# Mutating a minibinder against a multidrug transporter

A helix-borne histidine, able both to pack against greasy side chains and to form hydrogen bonds, marked this site on a multidrug transporter from unclassified Candidatus Rokubacteria. Every structure and outcome here came from computation, not from an assay.

Target, possibly a single domain: MASILLVLTSSPASANGERALALSESLADQGHILTLCCLQDGVLLGSDRGPRESRSSLDRLLGRGARWVVLSEDLAARGLTLSSRAFPVDHAGVVALLAGAHDRVIGAL

Starting 79-residue minibinder: SASDFELLAVDVESPTLVSLRIRVGDKERTVRVKFKGNEPVILVVKDDEGRRGLLLMARRPSGEIAAVLKGVYGARAAN

This is the structural model for those sequences.
């Protein structure tokens, strides 16, 4: 069991977004505790503008205790509203997650 | 759009100096960032047309550098 920060920047409809969600579910299946930090087009995760399968994937991840974090600026830029299940952050909040005590960061260089 | 700013590579030159290769539009550029201890870095990057990207960087407790480059077109364009 590890604490893993996943930075999701690609649309859930894209190949990269689909791979990121598949990886997330695999890590959750292994018993890891996930924080999903959604930036840029990654904020479409959970949106009704995205694929139903990605919403189902998110539901499964949240049901396993994943924390869902969304950059407010990127939601606003796309005309999206914050889900009641998501935690909003600003850019300083994103940097704090990158600097945090997670065992591993994926989706950042 | 988000594809106009891409982080290509991170090269740790020293404990305090990191070079980042980025793509801005159709051009590659190198950005050198100096860390002050474990203080995180938020740096504005601009393309030739004045559009803005943000480079978000932190040194993790392991000593590893974590970096994200994102565009800010939607929010900045509204100003």
């Amino acid at each position: 069991m590890a604490s893993i920060l996943l930075v999701l920047t690609s649309s859930p409809a894209s190949a990269n977004g689909e791979r990121a969600l598949a990886l997330s579910e695999s890590l959750a299946d292994q018993g890891h505790i996930l924080t999903l930090c959604c930036l840029q087009d990654g904020v479409l995760l959970g949106s009704d503008r995205g694929p139903r399968e990605s919403r189902s994937s998110l539901d499964r991840l949240l049901g396993r205790g994943a924390r869902w974090v969304v950059l407010s600026e990127d939601l606003a830029a796309r005309g999206l509203t914050l889900s009641s299940r998501a935690f909003p952050v600003d850019h300083a909040g994103v940097v704090a997650l990158l600097a945090g005590a997670h065992d591993r960061v994926i989706g950042a260089l | 759009s988000a594809s106009d700013f891409e982080l290509l590579a991170v090269d740790v030159e020293s404990p305090t100096l990191v070079s980042l290769r980025i793509r801005v539009g159709d051009k590659e550029r190198t950005v050198r960032v100096k860390f002050k201890g474990n203080e995180p870095v938020i740096l504005v990057v601009k393309d030739d047309e004045g559009r803005r990207g943000l480079l978000l960087m932190a040194r993790r407790p392991s000593g590893e550098i974590a970096a994200v480059l994102k565009g800010v077109y939607g929010a900045r364009a509204a100003n």

That histidine, target His91, initially met binder Ile42, Leu54, Leu56 and Lys70. The binder's strands also covered target Val94, Val95, Leu98, Ala99 and the terminal Leu109, while a binder loop reached the target's polar Gln40, Glu73 and Asp74. All mutations below were in the binder.

1. Scoring of Lys70→Pro against the target placed it far below the starting design in predicted binding. The loop lysine had formed salt bridges with target Glu73 and Asp74, hydrogen-bonded to His91 and lain against Gln40 and Leu71. Proline could supply neither the charge nor that hydrogen bond, and the variant had no reliable docking arrangement from which to establish the cause.

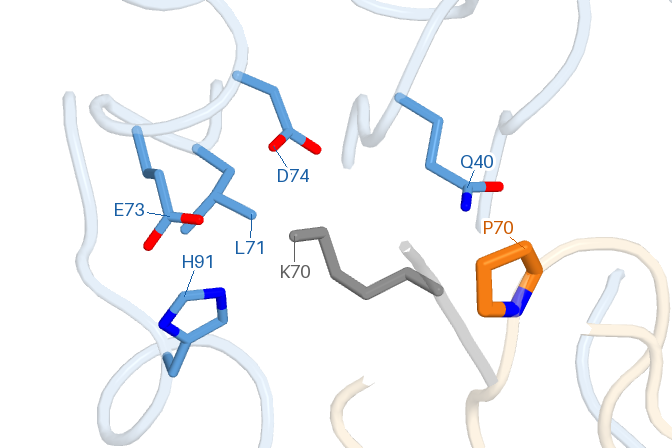
Lys70→Pro overlaid on the earlier pose, with the old side chain gray, the new one orange, and target Gln40, Leu71, Glu73, Asp74 and His91 blue. The close-ups each come from a single predicted structure, whose polar contacts are dashed; only those that persist from model to model count as bonds in the text.

2. What Ile42→Arg did to predicted binding, relative to the running best, was essentially nothing. On strand 4, isoleucine had touched target His91 and Val95, whereas arginine kept only Val95. Its long aliphatic stem may have stood in for isoleucine. The mutation was not kept.

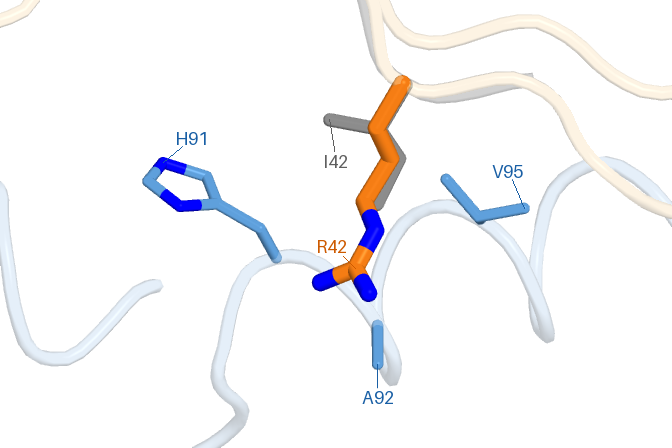
Ile42→Arg beside target His91, Ala92 and Val95.

3. For Val72→Pro, the call was weaker predicted binding than the running best. This loop valine had only grazed target Glu73, and proline made no lasting contact. So small a contact change did not explain the loss.

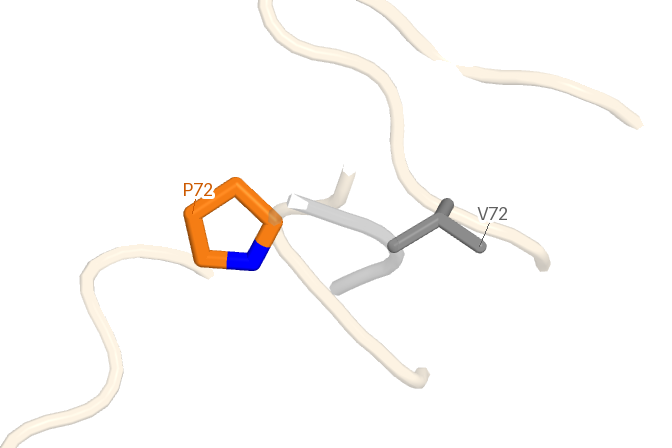
Val72→Pro with the old binder overlaid on the new pose and no target residue near enough to draw.

4. Ala9→Tyr, Val10→Met and Pro61→Gly together placed far below the running best in predicted binding. On strand 1, Val10 had rested against target Leu109 and Ala9 had brushed it, while loop Pro61 had met target Gly100. No dependable complex emerged. Added bulk on the strand or a looser loop could have been responsible.

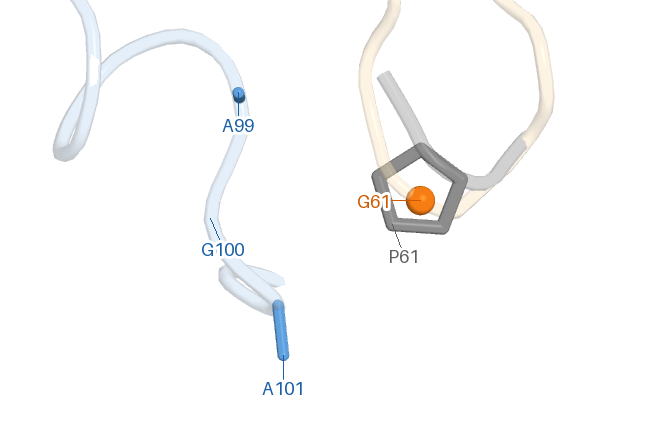
Pro61→Gly overlaid on the earlier pose near target Ala99, Gly100 and Ala101.

5. The Leu20→Phe, Lys70→Pro and Val72→Pro variant improved predicted binding and became the running best. Neither position 20, on strand 2, nor Pro72 held a steady target contact. Pro70 gave up the lysine's salt bridges but still lay against target Leu71 and His91. Elsewhere, binder Phe5 gained a backbone hydrogen bond to target Gln40, binder Arg52 a salt bridge to Glu73, and binder Val68 contact with Leu39, while binder Ile42 left His91. Each proline had been harmful alone, so the gain apparently depended on the combination, with no single mutation earning the credit.

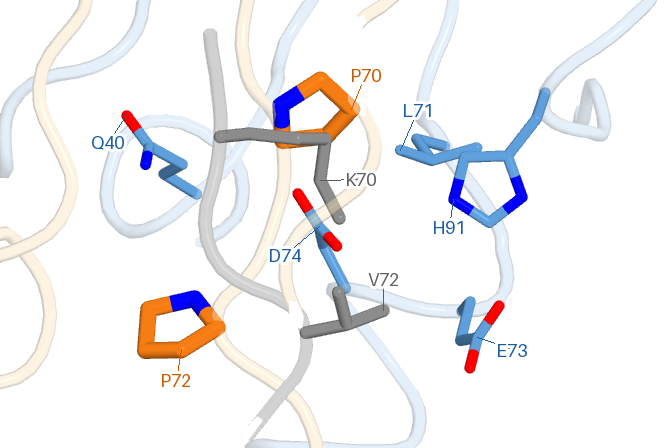
Lys70→Pro and Val72→Pro with target Gln40, Leu71, Glu73, Asp74 and His91.

6. For Arg52→Ile, Arg60→Asn and Gly71→Gln, the call was greatly weakened predicted binding. On strand 5, Arg52 had paired with target Glu73, and Arg60 had hydrogen-bonded to the backbone of target Leu98 and His102. Loop Gly71 had made a backbone hydrogen bond to target Gln40. The variant could not be placed reliably, perhaps for want of the arginines' charge and reach or glycine's flexibility.

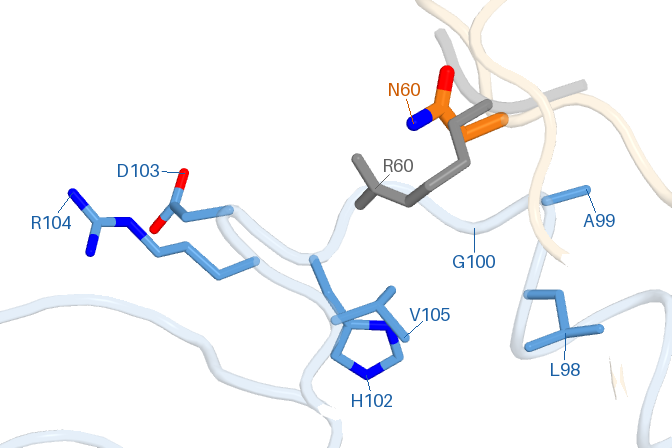
Arg60→Asn overlaid on the earlier pose near target Leu98, His102 and Val105.

7. Scoring put Ile42→Tyr far below the running best in predicted binding. Tyrosine lost the isoleucine's contact with target Val95, and binder Pro70 came away from target His91. Since flexible arginine had been tolerated here in the starting design, the rigid ring seemed a likelier problem than size alone.

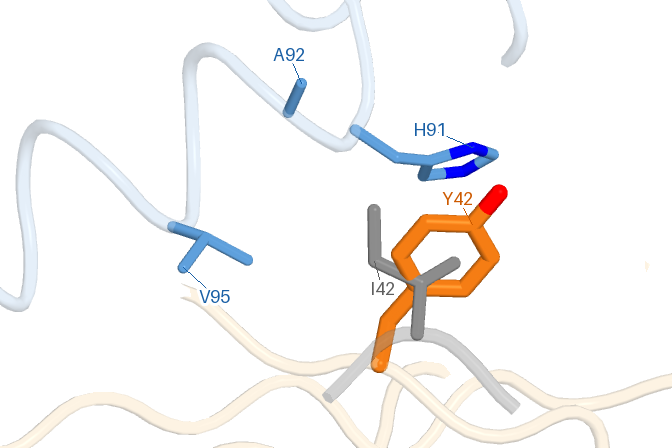
Ile42→Tyr beside target His91, Ala92 and Val95.

8. What Pro61→Gln, Ala67→Ile and Tyr73→Val did to predicted binding was reduce it sharply. Loop Tyr73 had nestled against target Glu73, Asp74, Ala77 and His91, hydrogen-bonding to Asp74 and His91. Binder Pro61 had met target Gly100, and binder Ala67 had skimmed Leu98. Valine lacked tyrosine's reach and hydroxyl, one possible reason that no credible pose remained.

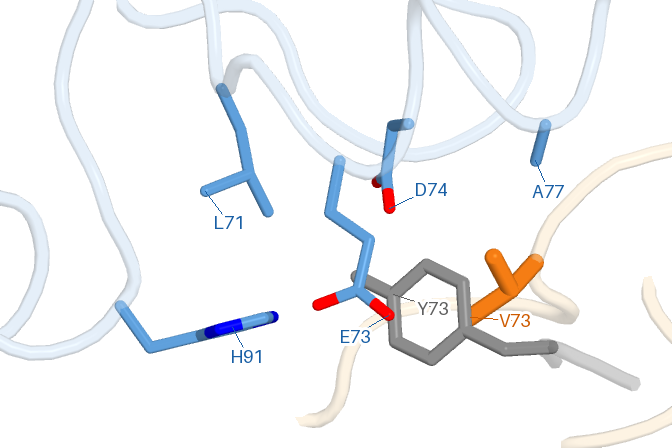
Tyr73→Val overlaid on the earlier pose near target Glu73, Asp74, Ala77 and His91.

9. The call on Val68→Leu was weakened predicted binding. This strand 6 position kept target Leu98 but traded Leu39 for Val7. Binder Ile42 gained target His91 and Ala92, yet binder Phe5 and Leu69 lost their backbone hydrogen bonds to target Gln40, and binder Pro70 left His91. The longer side chain appeared to shift the binder's seating.

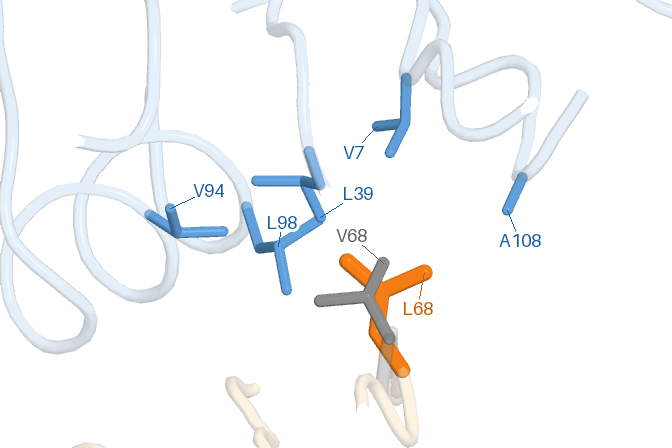
Val68→Leu among target Val7, Leu39 and Leu98.

10. Ser3→Asn placed above the running best in predicted binding and was carried forward. Serine, in the N-terminal loop, had made no persistent contact. Asparagine hydrogen-bonded to the backbone of target Thr9 and Asp41 and leaned on Gln40 and Asp41. Its longer reach and amide group probably supplied an anchor that outweighed the loss of the salt bridge between binder Arg52 and target Glu73.

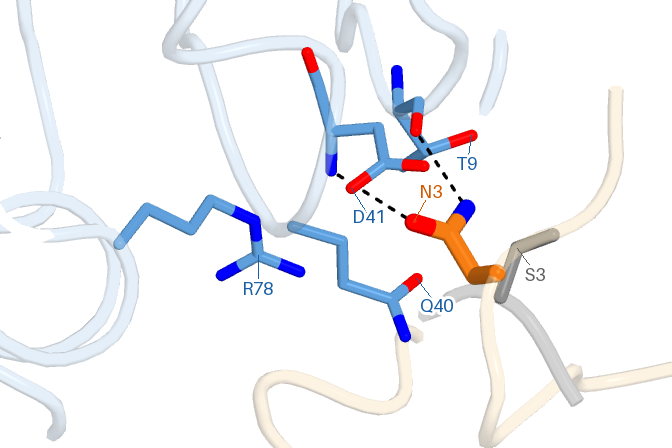
Ser3→Asn beside target Thr9, Gln40, Asp41 and Arg78.

11. The Arg59→His, Ile65→Met and Leu69→Val variant greatly reduced predicted binding. Strand residues Arg59 and Ile65 had only brushed target Ala99 and Leu109, respectively, while loop Leu69 had made a backbone hydrogen bond to target Gln40. Docking became uncertain. A β-branched valine might have disturbed the loop, but these sparse contacts left the cause open.

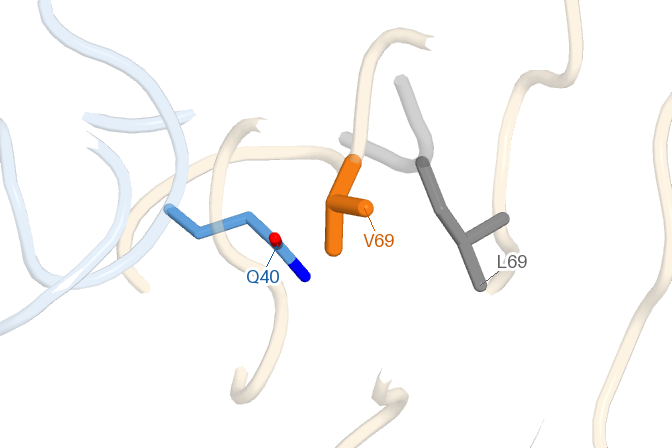
Leu69→Val overlaid on the earlier pose near target Gln40.

12. For Tyr73→Asp, the call was far weaker predicted binding than the running best. The mutation removed the ring that had lain against target Glu73, Asp74, Ala77 and His91, along with its hydrogen-bonding hydroxyl, and no trustworthy complex resulted. Lost packing and repulsion from the two target carboxylates were both plausible causes.

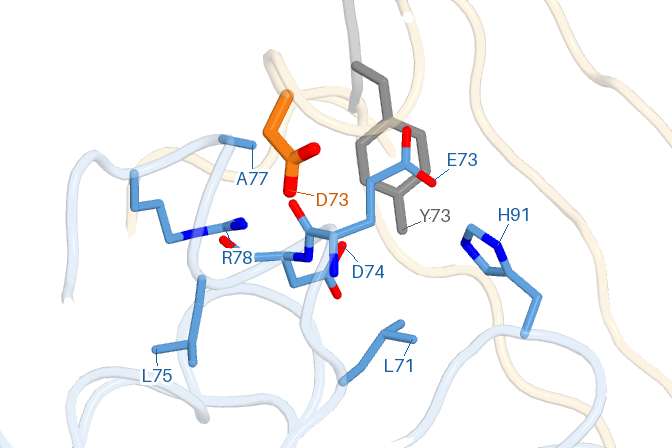
Tyr73→Asp overlaid on the earlier pose near target Glu73, Asp74, Ala77 and His91.

13. Scoring of Ser1→Leu, Leu56→Asn and Arg59→Glu left them far below the running best in predicted binding. Binder Ser1 and Arg59 had only grazed target Ser14 and Ala99, but Leu56, on strand 5, had covered target His91, Val94 and Val95. A polar amide on that largely greasy patch was the leading suspect for the unresolved docking, although it was not tested alone.

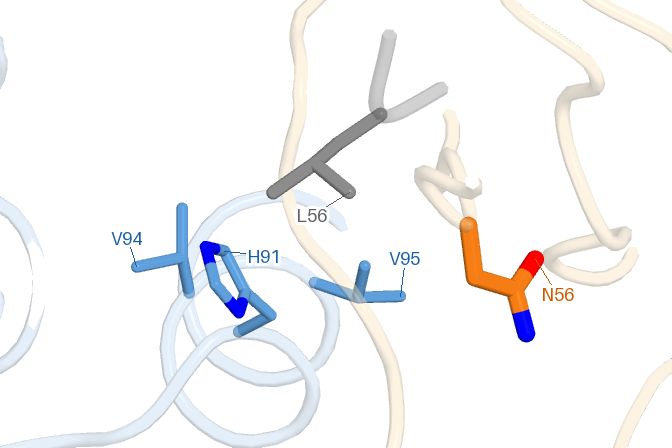
Leu56→Asn overlaid on the earlier pose near target His91, Val94 and Val95.

14. The effect of Arg59→Lys, Leu69→Tyr and Tyr73→Trp was a large drop in predicted binding. Binder Arg59 had been marginal at target Ala99, whereas binder Leu69 had hydrogen-bonded to Gln40, and Tyr73 to Asp74 and His91. No convincing pose was found. Tryptophan kept an aromatic face but lacked the hydroxyl, and two enlarged side chains may have crowded the loop.

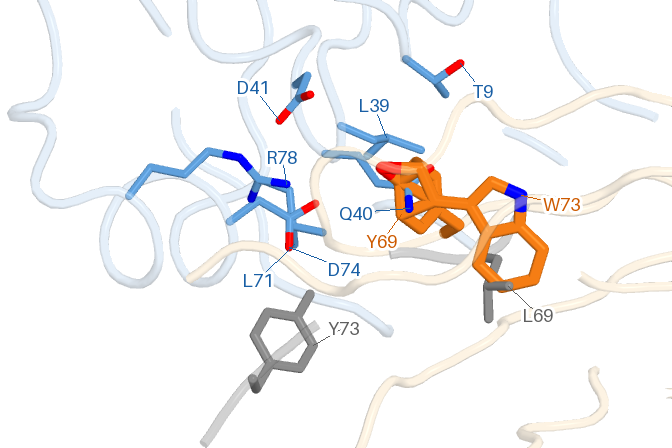
Tyr73→Trp and Leu69→Tyr overlaid on the earlier pose near target Gln40, Leu71, Asp74 and Arg78.

15. The call on Leu7→Phe, Leu54→Phe and Leu69→Phe was much weaker predicted binding. On the strands, Phe7 kept target Leu109, Phe54 kept His91 and added Glu73, and binder Ile42 gained Ala92. However, Phe69 lost the backbone hydrogen bond to target Gln40, and binder Asn3 lost its bonds to Thr9 and Asp41 and its contact with Gln40. The extra packing apparently could not replace those polar anchors.

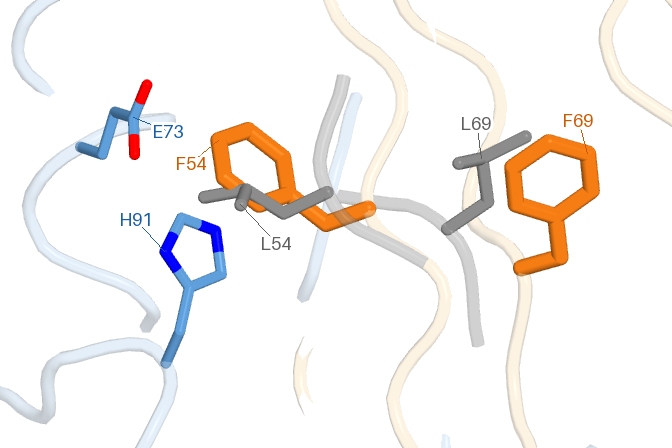
Leu54→Phe and Leu69→Phe with target Glu73 and His91.

16. Leu56→Pro placed far below the running best in predicted binding. Leucine had sat against target His91, Val94 and Val95, and the proline variant had no well-defined binding position. Shorter and lacking a backbone NH, proline probably both uncovered the patch and disrupted strand 5.

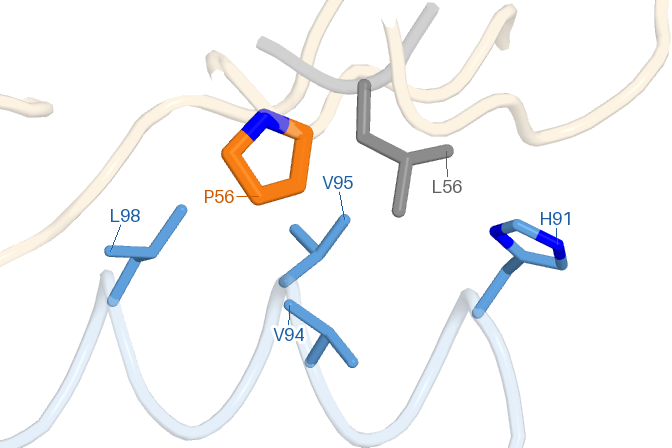
Leu56→Pro beside target His91, Val94, Val95 and Leu98.

17. What Ala58→Ser, Ala66→Pro and Leu69→Ala did to predicted binding was cut it severely. Both strand alanines had fitted against target Leu98, with Ala58 also meeting Ala99, and binder Leu69 had hydrogen-bonded to target Gln40. A hydroxyl on a nonpolar surface, a proline in strand 6 or a trimmed loop side chain could each have left the docking unreliable.

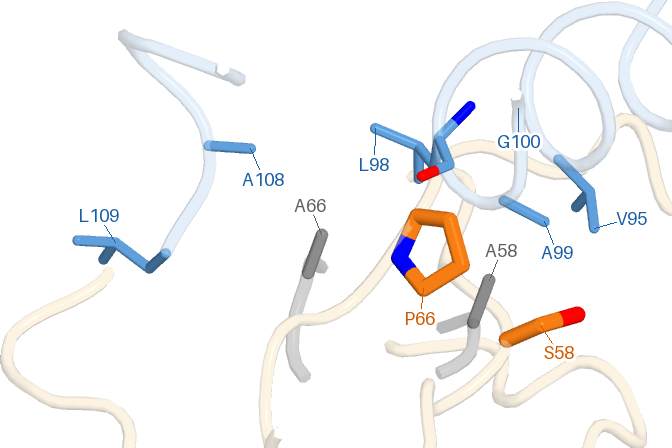
Ala58→Ser and Ala66→Pro overlaid on the earlier pose near target Leu98, Ala99 and Leu109.

18. For Asn3→Thr, Ala67→Trp and Tyr73→Asn, the call was again far weaker predicted binding. All three positions had made hydrogen bonds: Asn3 to target Thr9 and Asp41, Ala67 backbone to backbone with target Leu109, and Tyr73 to target Asp74 and His91. No secure pose emerged, possibly because several anchors were altered at once.

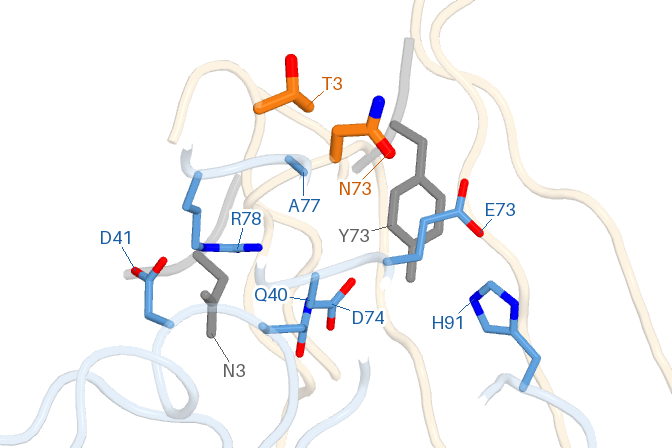
Tyr73→Asn and Asn3→Thr overlaid on the earlier pose near target Gln40, Asp41, Asp74 and His91.

19. Scoring of Pro70→Asn placed it far below the running best in predicted binding. Asparagine exchanged the proline's packing against target Leu71 and His91 for a hydrogen bond to Gln40. Binder Ile42 regained His91, but binder Asn3 lost its bonds to target Thr9 and Asp41 and its contact with Gln40. In this background, proline may have held the loop in a shape compatible with the N-terminal anchor.

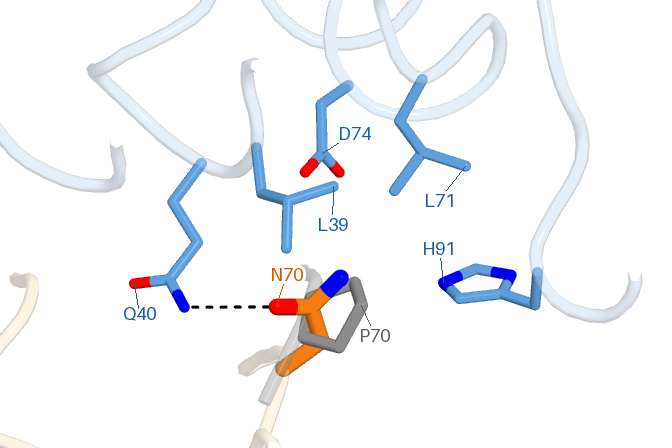
Pro70→Asn beside target Gln40, Leu71 and His91.

The overall best was variant 10, carrying Ser3→Asn, Leu20→Phe, Lys70→Pro and Val72→Pro. Its predicted binding was far better than the starting design's, and its interface was modelled with confidence.

Final sequence: SANDFELLAVDVESPTLVSFRIRVGDKERTVRVKFKGNEPVILVVKDDEGRRGLLLMARRPSGEIAAVLPGPYGARAAN

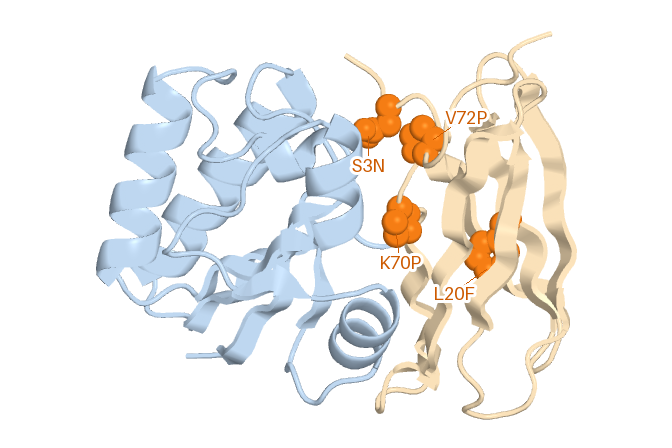
The final complex, with the target pale blue, the binder pale orange and the side chains that differ from the start as orange spheres.

The predictions favored a compact, nonpolar sheet face. Binder Leu54 and Leu56 lay over target His91, with Leu56 extending to Val94 and Val95. Small binder Ala58 and Ala66 fitted against target Leu98, binder Val68 met Leu39 and Ala108, and binder Leu7 and Val10 covered Leu109.

Around that face, they favored hydrogen-bonding anchors: an amide at binder position 3 for the backbone of target Thr9 and Asp41, a tyrosine at 73 for target Asp74 and His91, and backbone bonds from binder 5 and 69 to target Gln40. Binder Arg60 also reached the target backbone, though it was never tested alone. Proline at binder 70 was favored in the company of Phe20 and Pro72, but not by itself.

The predictions argued against tyrosine at binder 42, proline at 56, leucine at 68, asparagine at 70 and aspartate at 73, and more broadly against new contacts gained at the expense of the hydrogen bonds around target Gln40.